# An antibody Fv against ferrous iron transport protein A

The binder covers a patch of bacterial ferrous iron transport protein A made of a short helix, nearby strands and the loops around them. This surface mixes hydrophobic side chains with acidic and basic ones.

Target sequence: MKQNDAQKKTITLEDLQPGDEAIISGYSEEIADELRLLEMGLIIGSAVRMIRRAPLGDPLQIRIRGFDLSLRRNVARGILATPTPLK

Starting design: VH: EVKLEESGGGLVQPGGSMKLSCVASGIIFSKFFVSWVRQSPEKGLEWVAEIEPDMFAYATHYAASVKGRFTISRDDSKSSVYLQMNNLRPEDTGIYYCTTTSDKKGISSYWGQGTSLTVSS VL: DIVLTQSPASLAVSLGQRATISCRASESLRGPLFNYLNWFQQRPGQPPKLLIYAASKLASGVPARFSGSGSGTDFSLNIHPMEEDDTAMYFCQQLYNYPRTFGGGTKLEIK

This is the structural model for those sequences.
Amino acid sequence: MKQNDAQKKTITLEDLQPGDEAIISGYSEEIADELRLLEMGLIIGSAVRMIRRAPLGDPLQIRIRGFDLSLRRNVARGILATPTPLK
Amino acid sequence: EVKLEESGGGLVQPGGSMKLSCVASGIIFSKFFVSWVRQSPEKGLEWVAEIEPDMFAYATHYAASVKGRFTISRDDSKSSVYLQMNNLRPEDTGIYYCTTTSDKKGISSYWGQGTSLTVSS
Amino acid sequence: DIVLTQSPASLAVSLGQRATISCRASESLRGPLFNYLNWFQQRPGQPPKLLIYAASKLASGVPARFSGSGSGTDFSLNIHPMEEDDTAMYFCQQLYNYPRTFGGGTKLEIK
């Protein structure tokens, strides 16, 4: 990718707004070996879509592999992603 | 060593209520998906309900046959899961196991010894 | 709901020979990383015990004579060589979607 993609920075799932899409790119050290993430399809390379937040901002509801998943905010903060507006 | 111990089963009349409990040791309970699975000669193994770990906001799921009548809950500070069963039917008769489905070192499935529930008039 | 169909319902195998049990799913169980299919052994009077997870991965403490194979909708459990302690019921389970479902079971005995 050329310099024009420099704006596509690593973010976390917590940073997504409703309707945003992203590709999982990594995990923080705190959750790096959590096999529960793998069971729900939260693996590197998976596409996710942010659906909504609860009124107090926690949990977040995301869509992955065609199903919705609720994540605690601190977990979403540990899942790294690259925004992908469907290039 | 991992232990899951169910309790609370017994004999109850149709329409009655019962609460099952399961206490876990030897695992970091808060990180596990926890389920109730029942077994009878007529239906074999039947998944009943599941509660997800705190990281997934304790989301709950139910078999269609028990939805609206059963409520699964957990208390991670006590390493415990519960199944409140209301409006019991003879078809709910069976051995109820609590079971887990995941841990940090791989997919794991631990099961208790089961507690017997009989729903009969 | 995803239906799991096991075959055969009952199987008798001579000591030392190969036992093969099949599980067919009504929908694909293939996920991004693995197939969401487990195999369990249940001896009389005991709860089920995990043998194989992710269709083919051996659970901790399970002897290497147990193996699993298959993907998508068709899966098999193999036991070779058959030993006396392997007399039990065997069940497959899918974890691909809710509700979780089990196969109907296969009774395995020494011939």

All structures and outcomes here are computed by a structure prediction model, not measured, and real binding may differ.

HC and LC mark the binder's heavy and light chains, and residues of the other protein are labelled target. Numbering runs sequentially along each chain and follows no antibody scheme. Each mutant is built on the best design so far and compared with it.

## CDR-H2 and CDR-L1

Problem: What happens when HC F56Q replaces an aromatic ring in CDR-H2 with a polar amide?

Solution: The modelled interface deteriorates, and the mutation is dropped. HC F56 lies against target R36, M40, L69 and L71, between the helix and a strand. With glutamine, the binder cannot be placed reliably. An amide is probably a poor match for this largely hydrophobic patch.

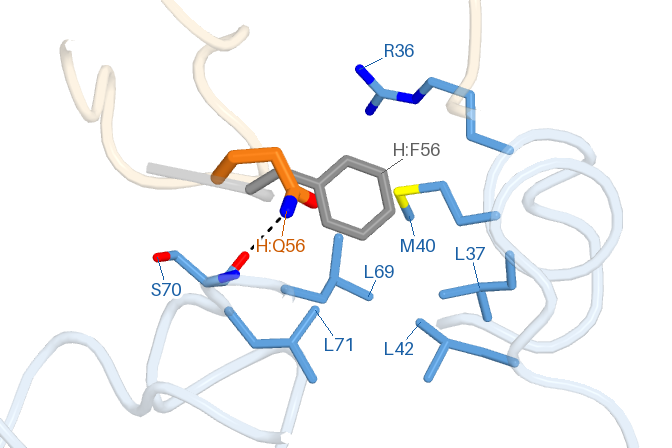
HC F56Q near target R36, M40, L69 and L71, with the old side chain in gray, the new one in orange and target residues in blue. Dashes in these pictures mark polar contacts in a single prediction; the text counts only contacts that most of the models share.

Problem: How does LC L33F, a larger hydrophobic residue in CDR-L1, fare?

Solution: The predicted effect is negative, so leucine stays. LC L33 rests on target L38 and I43, whereas the mutant has no dependable binding geometry. A rigid ring may not fit where the branched chain does.

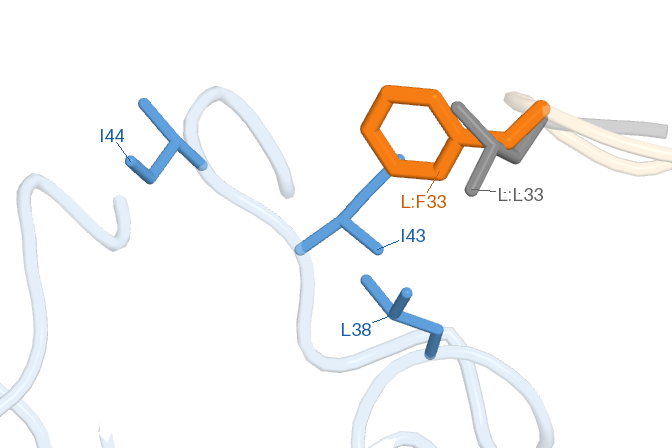
LC L33F laid onto the earlier design's pose, with target L38, I43 and I44.

Problem: What follows from lengthening a small CDR-H2 side chain with HC A57Q?

Solution: The modelled interface deteriorates, and alanine is retained. Its methyl group touches target P59, in a loop. The glutamine mutant's placement is uncertain, perhaps because there is little room for a longer, polar group.

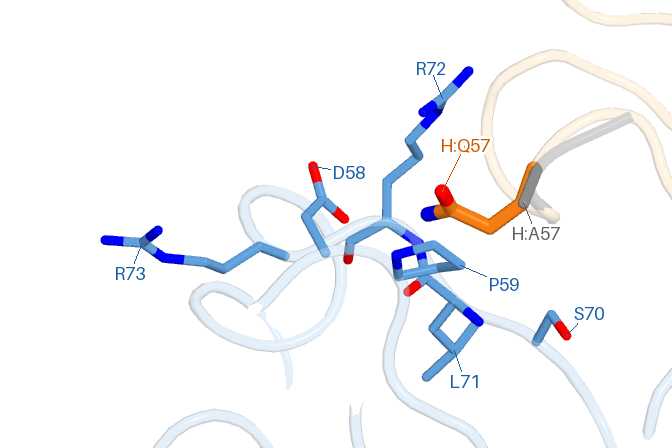
HC A57Q laid onto the earlier design's pose, near target P59, S70 and R72.

Problem: HC F56Y keeps the ring and adds a hydroxyl. What is the result?

Solution: The predicted effect is negative, and the mutant is set aside. The phenylalanine's packing on target R36, M40, L69 and L71 gives way to an unreliable pose. Aromatic character alone seems insufficient, as the hydroxyl needs both space and a hydrogen-bonding partner.

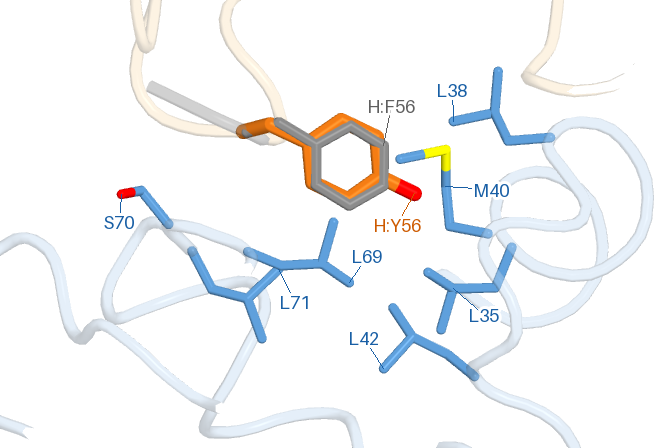
HC F56Y with target M40, L42, L69 and L71.

Problem: What does reversing a CDR-H2 charge with HC D54R do?

Solution: The modelled interface deteriorates, so aspartate remains. HC D54 forms a salt bridge with target R72 and also hydrogen-bonds to it through the backbone. The mutant yields no trustworthy complex, plausibly because it removes the charge pair and sets one arginine against another.

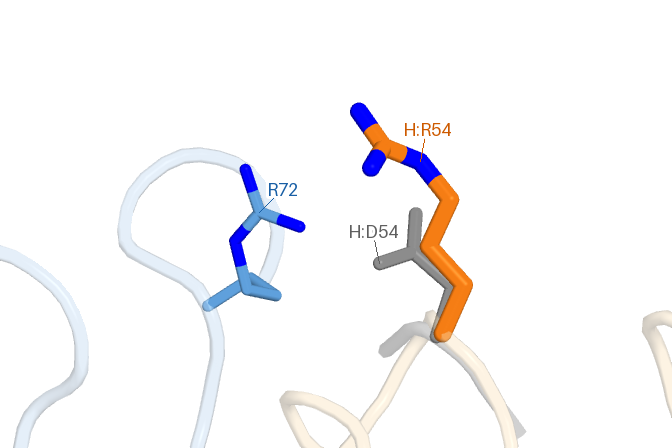
HC D54R beside target R72.

Problem: How does an aliphatic side chain perform in HC F56I?

Solution: The predicted effect is negative, and phenylalanine stays. No convincing pose emerges with isoleucine, which is hydrophobic but shorter and branched near the backbone. Taken with the glutamine and tyrosine mutants, this suggests that the patch around target M40, L69 and L71 suits a flat, entirely nonpolar ring.

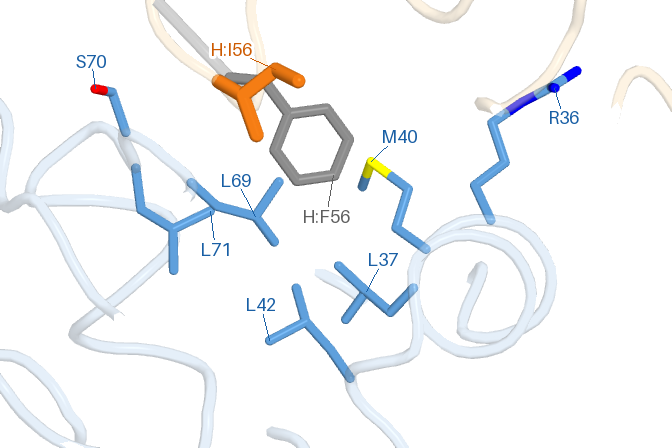
HC F56I among target R36, M40, L69 and L71.

Problem: What comes of HC M55L, which exchanges one hydrophobic CDR-H2 residue for another?

Solution: The modelled interface deteriorates, and the mutation is discarded. HC M55 nestles against target R36, L37 and V75, while its backbone hydrogen-bonds to that of target R72. With leucine, the binder's position is in doubt. Methionine's slender, flexible chain may reach where a branched one cannot.

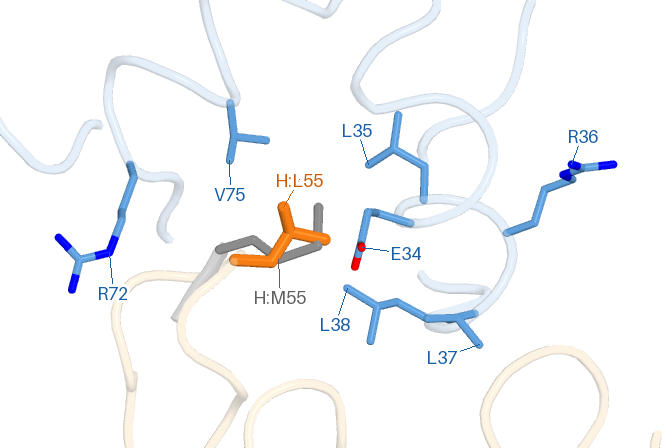
HC M55L with target R36, L37, R72 and V75.

## The light chain opposite the target helix

Problem: LC L95K puts a positive charge in CDR-L3. What is the effect?

Solution: The modelled interface improves greatly, and this mutant becomes the best design so far. The leucine has no consistent contact with the target, but lysine forms a salt bridge with target E39 on the helix. HC F33 also gains packing against that glutamate. An idle position now supplies a complementary charge, which likely explains the gain.

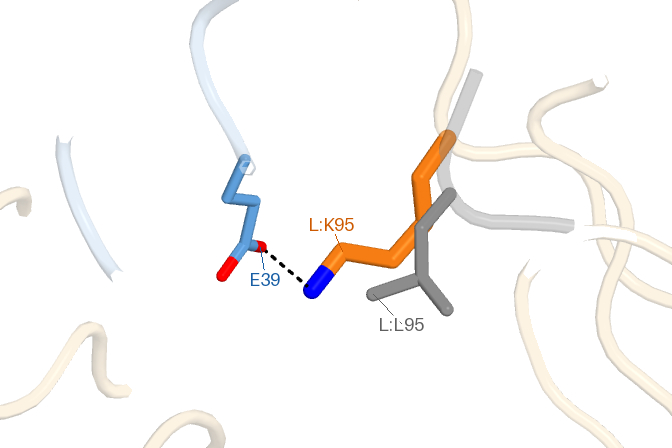
LC L95K and target E39.

Problem: What happens when LC Y36Q trades a CDR-L1 tyrosine for glutamine?

Solution: The predicted effect is roughly neutral, and tyrosine is kept. LC Y36 hydrogen-bonds to the backbone of target L38 and leans on target E39 and R65. Glutamine only grazes target E39, and HC F33 loses its packing on that residue. The contacts do not explain why these losses cost so little.

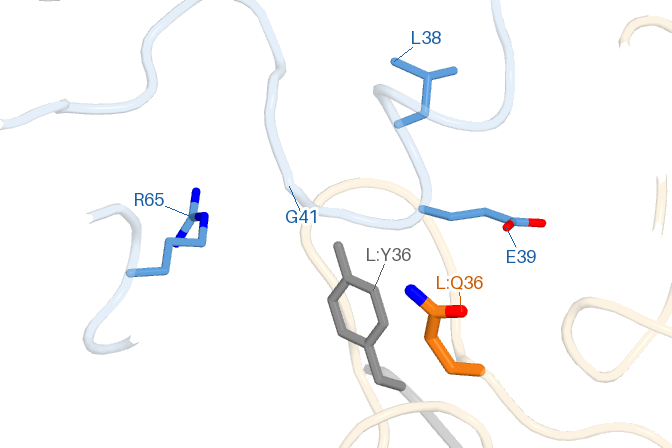
LC Y36Q with target L38, E39 and R65.

## CDR-H2 and its partner loops

Problem: How does HC D54Q, with a neutral amide in place of an acid, compare?

Solution: The predicted effect is strongly negative, so the mutation goes no further. Glutamine cannot reproduce the aspartate's salt bridge to target R72, and the complex is no longer predicted with confidence. Polarity without negative charge appears inadequate here.

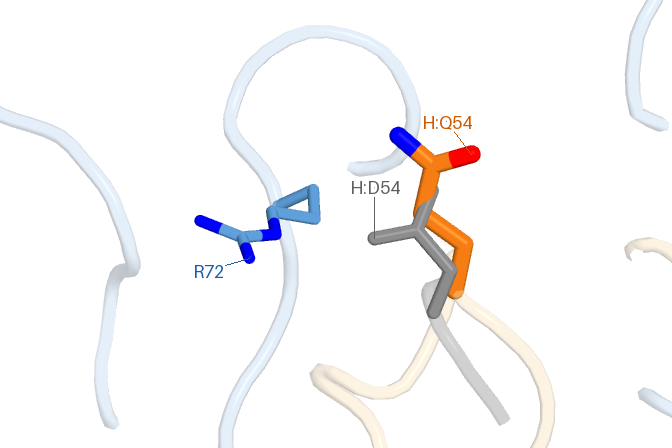
HC D54Q next to target R72.

Problem: What does HC E52L, from acidic to hydrophobic in CDR-H2, bring about?

Solution: The modelled interface improves by a wide margin, and the mutation is carried forward. The glutamate only brushes target M40 and L69, while leucine packs against target M40. Removing a charge from beside nonpolar side chains probably eases the cost of excluding water.

Other contacts shift too. HC M55 reaches target E34, LC P32 meets target G45, and LC Y36 gains a hydrogen bond to target R65 while giving up its packing on target E39.

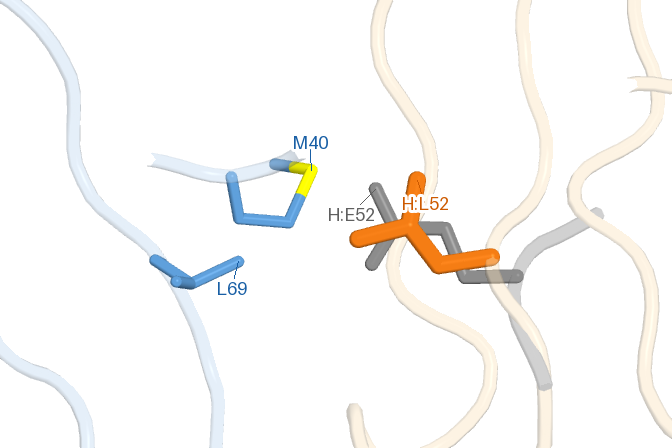
HC E52L with target M40 and L69.

Problem: What if HC D54G removes the side chain altogether?

Solution: The modelled interface deteriorates sharply, and aspartate stays. Glycine preserves the backbone hydrogen bond to target R72 but loses the salt bridge. A close approach of like charges between HC K31 and target R36 also disappears, without rescuing the mutant. Arginine, glutamine and glycine all lack the negative charge, making it the likeliest requirement at HC position 54.

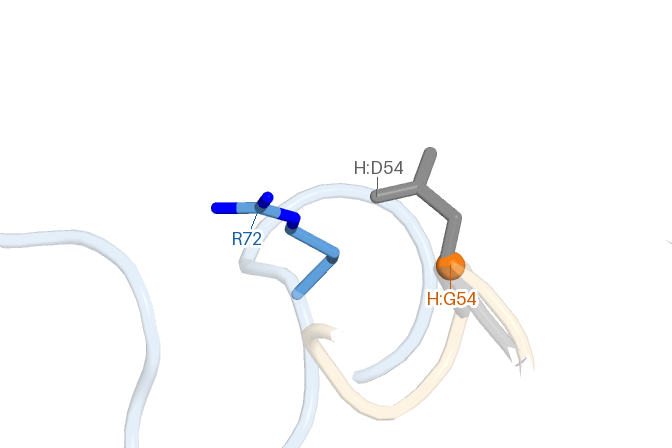
HC D54G facing target R72.

Problem: What is the combined effect of HC M55D with LC P32V/K95E/N97S?

Solution: The predicted effect is strongly negative, and none of these mutations is kept. Beforehand, HC M55 contacts target E34, R36, L37, R72 and V75. LC P32 lies on target I43, G45 and S46, LC K95 pairs with target E39, and LC N97 touches target G66.

The mutant has no reliable pose. An acid facing target E39 and another in the methionine's hydrophobic site are both plausible causes, but the blame cannot be assigned to any one mutation.

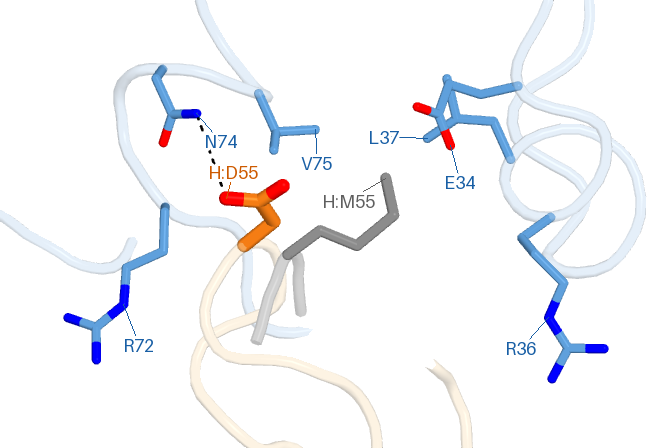
HC M55D, one of this mutant's mutations, with target E34, R36, L37, R72 and V75.

## CDR-H3 and the surrounding loops

Problem: How does HC S102N, from hydroxyl to amide in CDR-H3, turn out?

Solution: The modelled interface is essentially unchanged, so serine remains. Both residues hydrogen-bond to target E39, although only serine also packs against it. Either small polar group seems able to serve this glutamate.

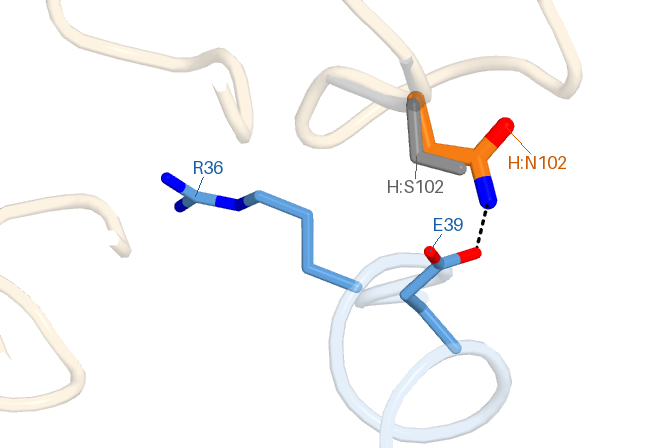
HC S102N near target R36 and E39.

Problem: What results from HC P53Q/T101H/K104D together with LC F34Y?

Solution: The predicted effect is positive, and the whole set enters the best design so far. In CDR-H2, HC Q53 packs against target R36, which the proline hardly reaches. In CDR-H3, HC H101 only skims target E39, as the threonine does. HC D104 brings a like charge near target E34, where the lysine had packed. In CDR-L1, LC Y34 maintains the phenylalanine's contact with target L38.

Elsewhere, LC Y36 regains packing on target E39, LC L33 loses target I43, and the like-charge encounter between HC K31 and target R36 ends. With favorable and unfavorable changes mixed, no single mutation can take the credit.

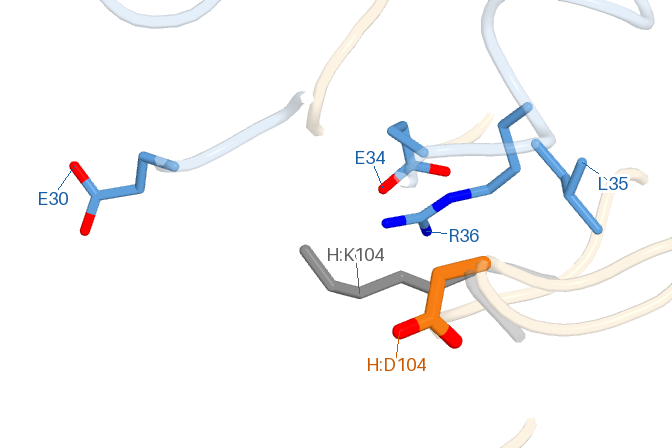
HC K104D, one of this mutant's mutations, with target E30, E34, L35 and R36.

Problem: What does lengthening the CDR-H3 acid with HC D104E do?

Solution: The prediction shows little difference, and aspartate is retained. Glutamate no longer has the close like-charge approach to target E34, and its backbone hydrogen-bonds to that of target L35. This looks helpful, so the contacts leave the flat outcome unexplained.

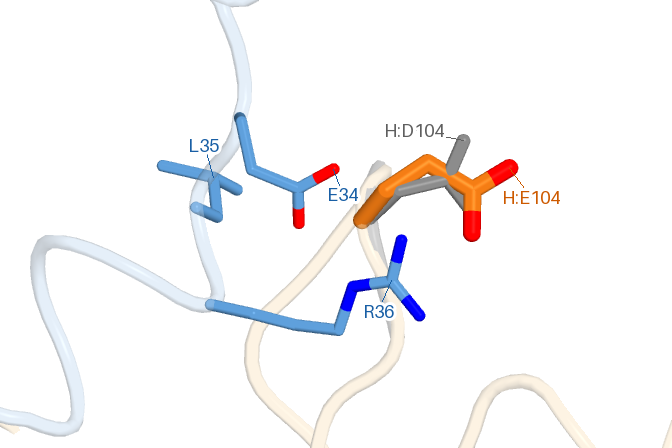
HC D104E with target E34, L35 and R36.

Problem: How does HC A59L, a bulkier hydrophobic residue in CDR-H2, fare?

Solution: The modelled interface holds about level, and the mutation is not adopted. Alanine scarcely touches target S70, whereas leucine packs on target L69. New hydrogen bonds run from HC H61 to the backbone of target D68, and from LC N97 to that of target R65. However, packing is lost between HC Q53 and target R36, HC M55 and target L37, and HC A57 and target R72. The gains and losses may cancel.

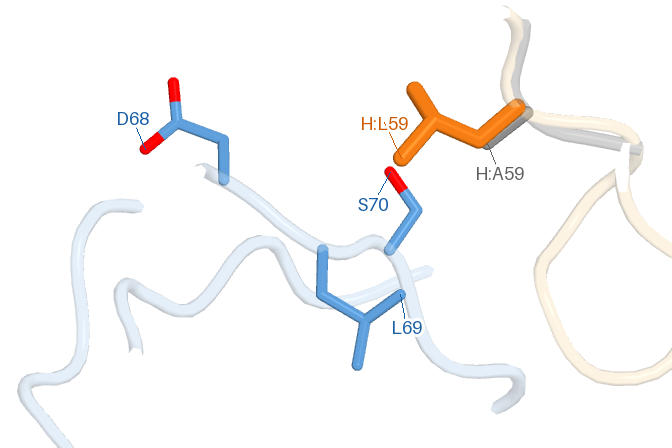
HC A59L beside target D68, L69 and S70.

## The whole interface

The best design overall carries HC E52L/P53Q/T101H/K104D and LC F34Y/L95K. Its interface is confidently predicted and greatly improved over the starting model.

Final design: VH: EVKLEESGGGLVQPGGSMKLSCVASGIIFSKFFVSWVRQSPEKGLEWVAEILQDMFAYATHYAASVKGRFTISRDDSKSSVYLQMNNLRPEDTGIYYCTTHSDDKGISSYWGQGTSLTVSS VL: DIVLTQSPASLAVSLGQRATISCRASESLRGPLYNYLNWFQQRPGQPPKLLIYAASKLASGVPARFSGSGSGTDFSLNIHPMEEDDTAMYFCQQKYNYPRTFGGGTKLEIK

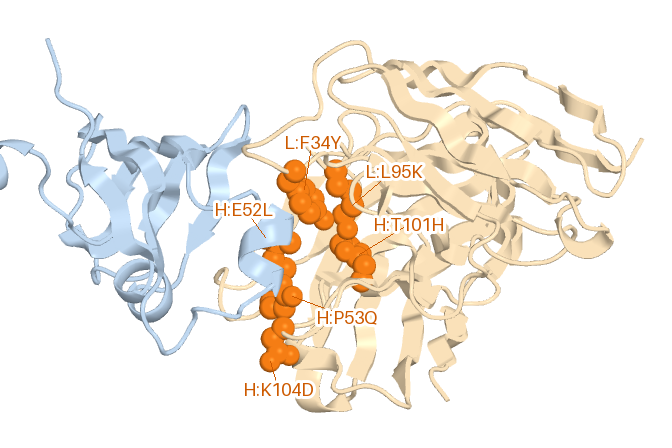
The final complex, with the target in pale blue, the binder in pale orange and side chains that differ from the start as orange spheres.

## What this target wants from a binder

The predictions favor a hydrophobic center in CDR-H2. HC F56 covers target M40, L69 and L71, HC M55 reaches target L37 and V75, and HC L52 adds nonpolar contact with target M40. Beside this center, they favor complementary charges: aspartate at HC 54 for target R72, and lysine at LC 95 for target E39.

The models are more tolerant elsewhere, accepting serine or asparagine at HC 102, tyrosine or glutamine at LC 36, either acid at HC 104, and alanine or leucine at HC 59.

They disfavor losing the charge at HC 54, leaving an acid at HC 52, and enlarging HC A57 to glutamine or LC L33 to phenylalanine. Even conservative replacements of HC M55 and F56 are predicted to be harmful, so the shape of these side chains appears to matter along with their hydrophobicity.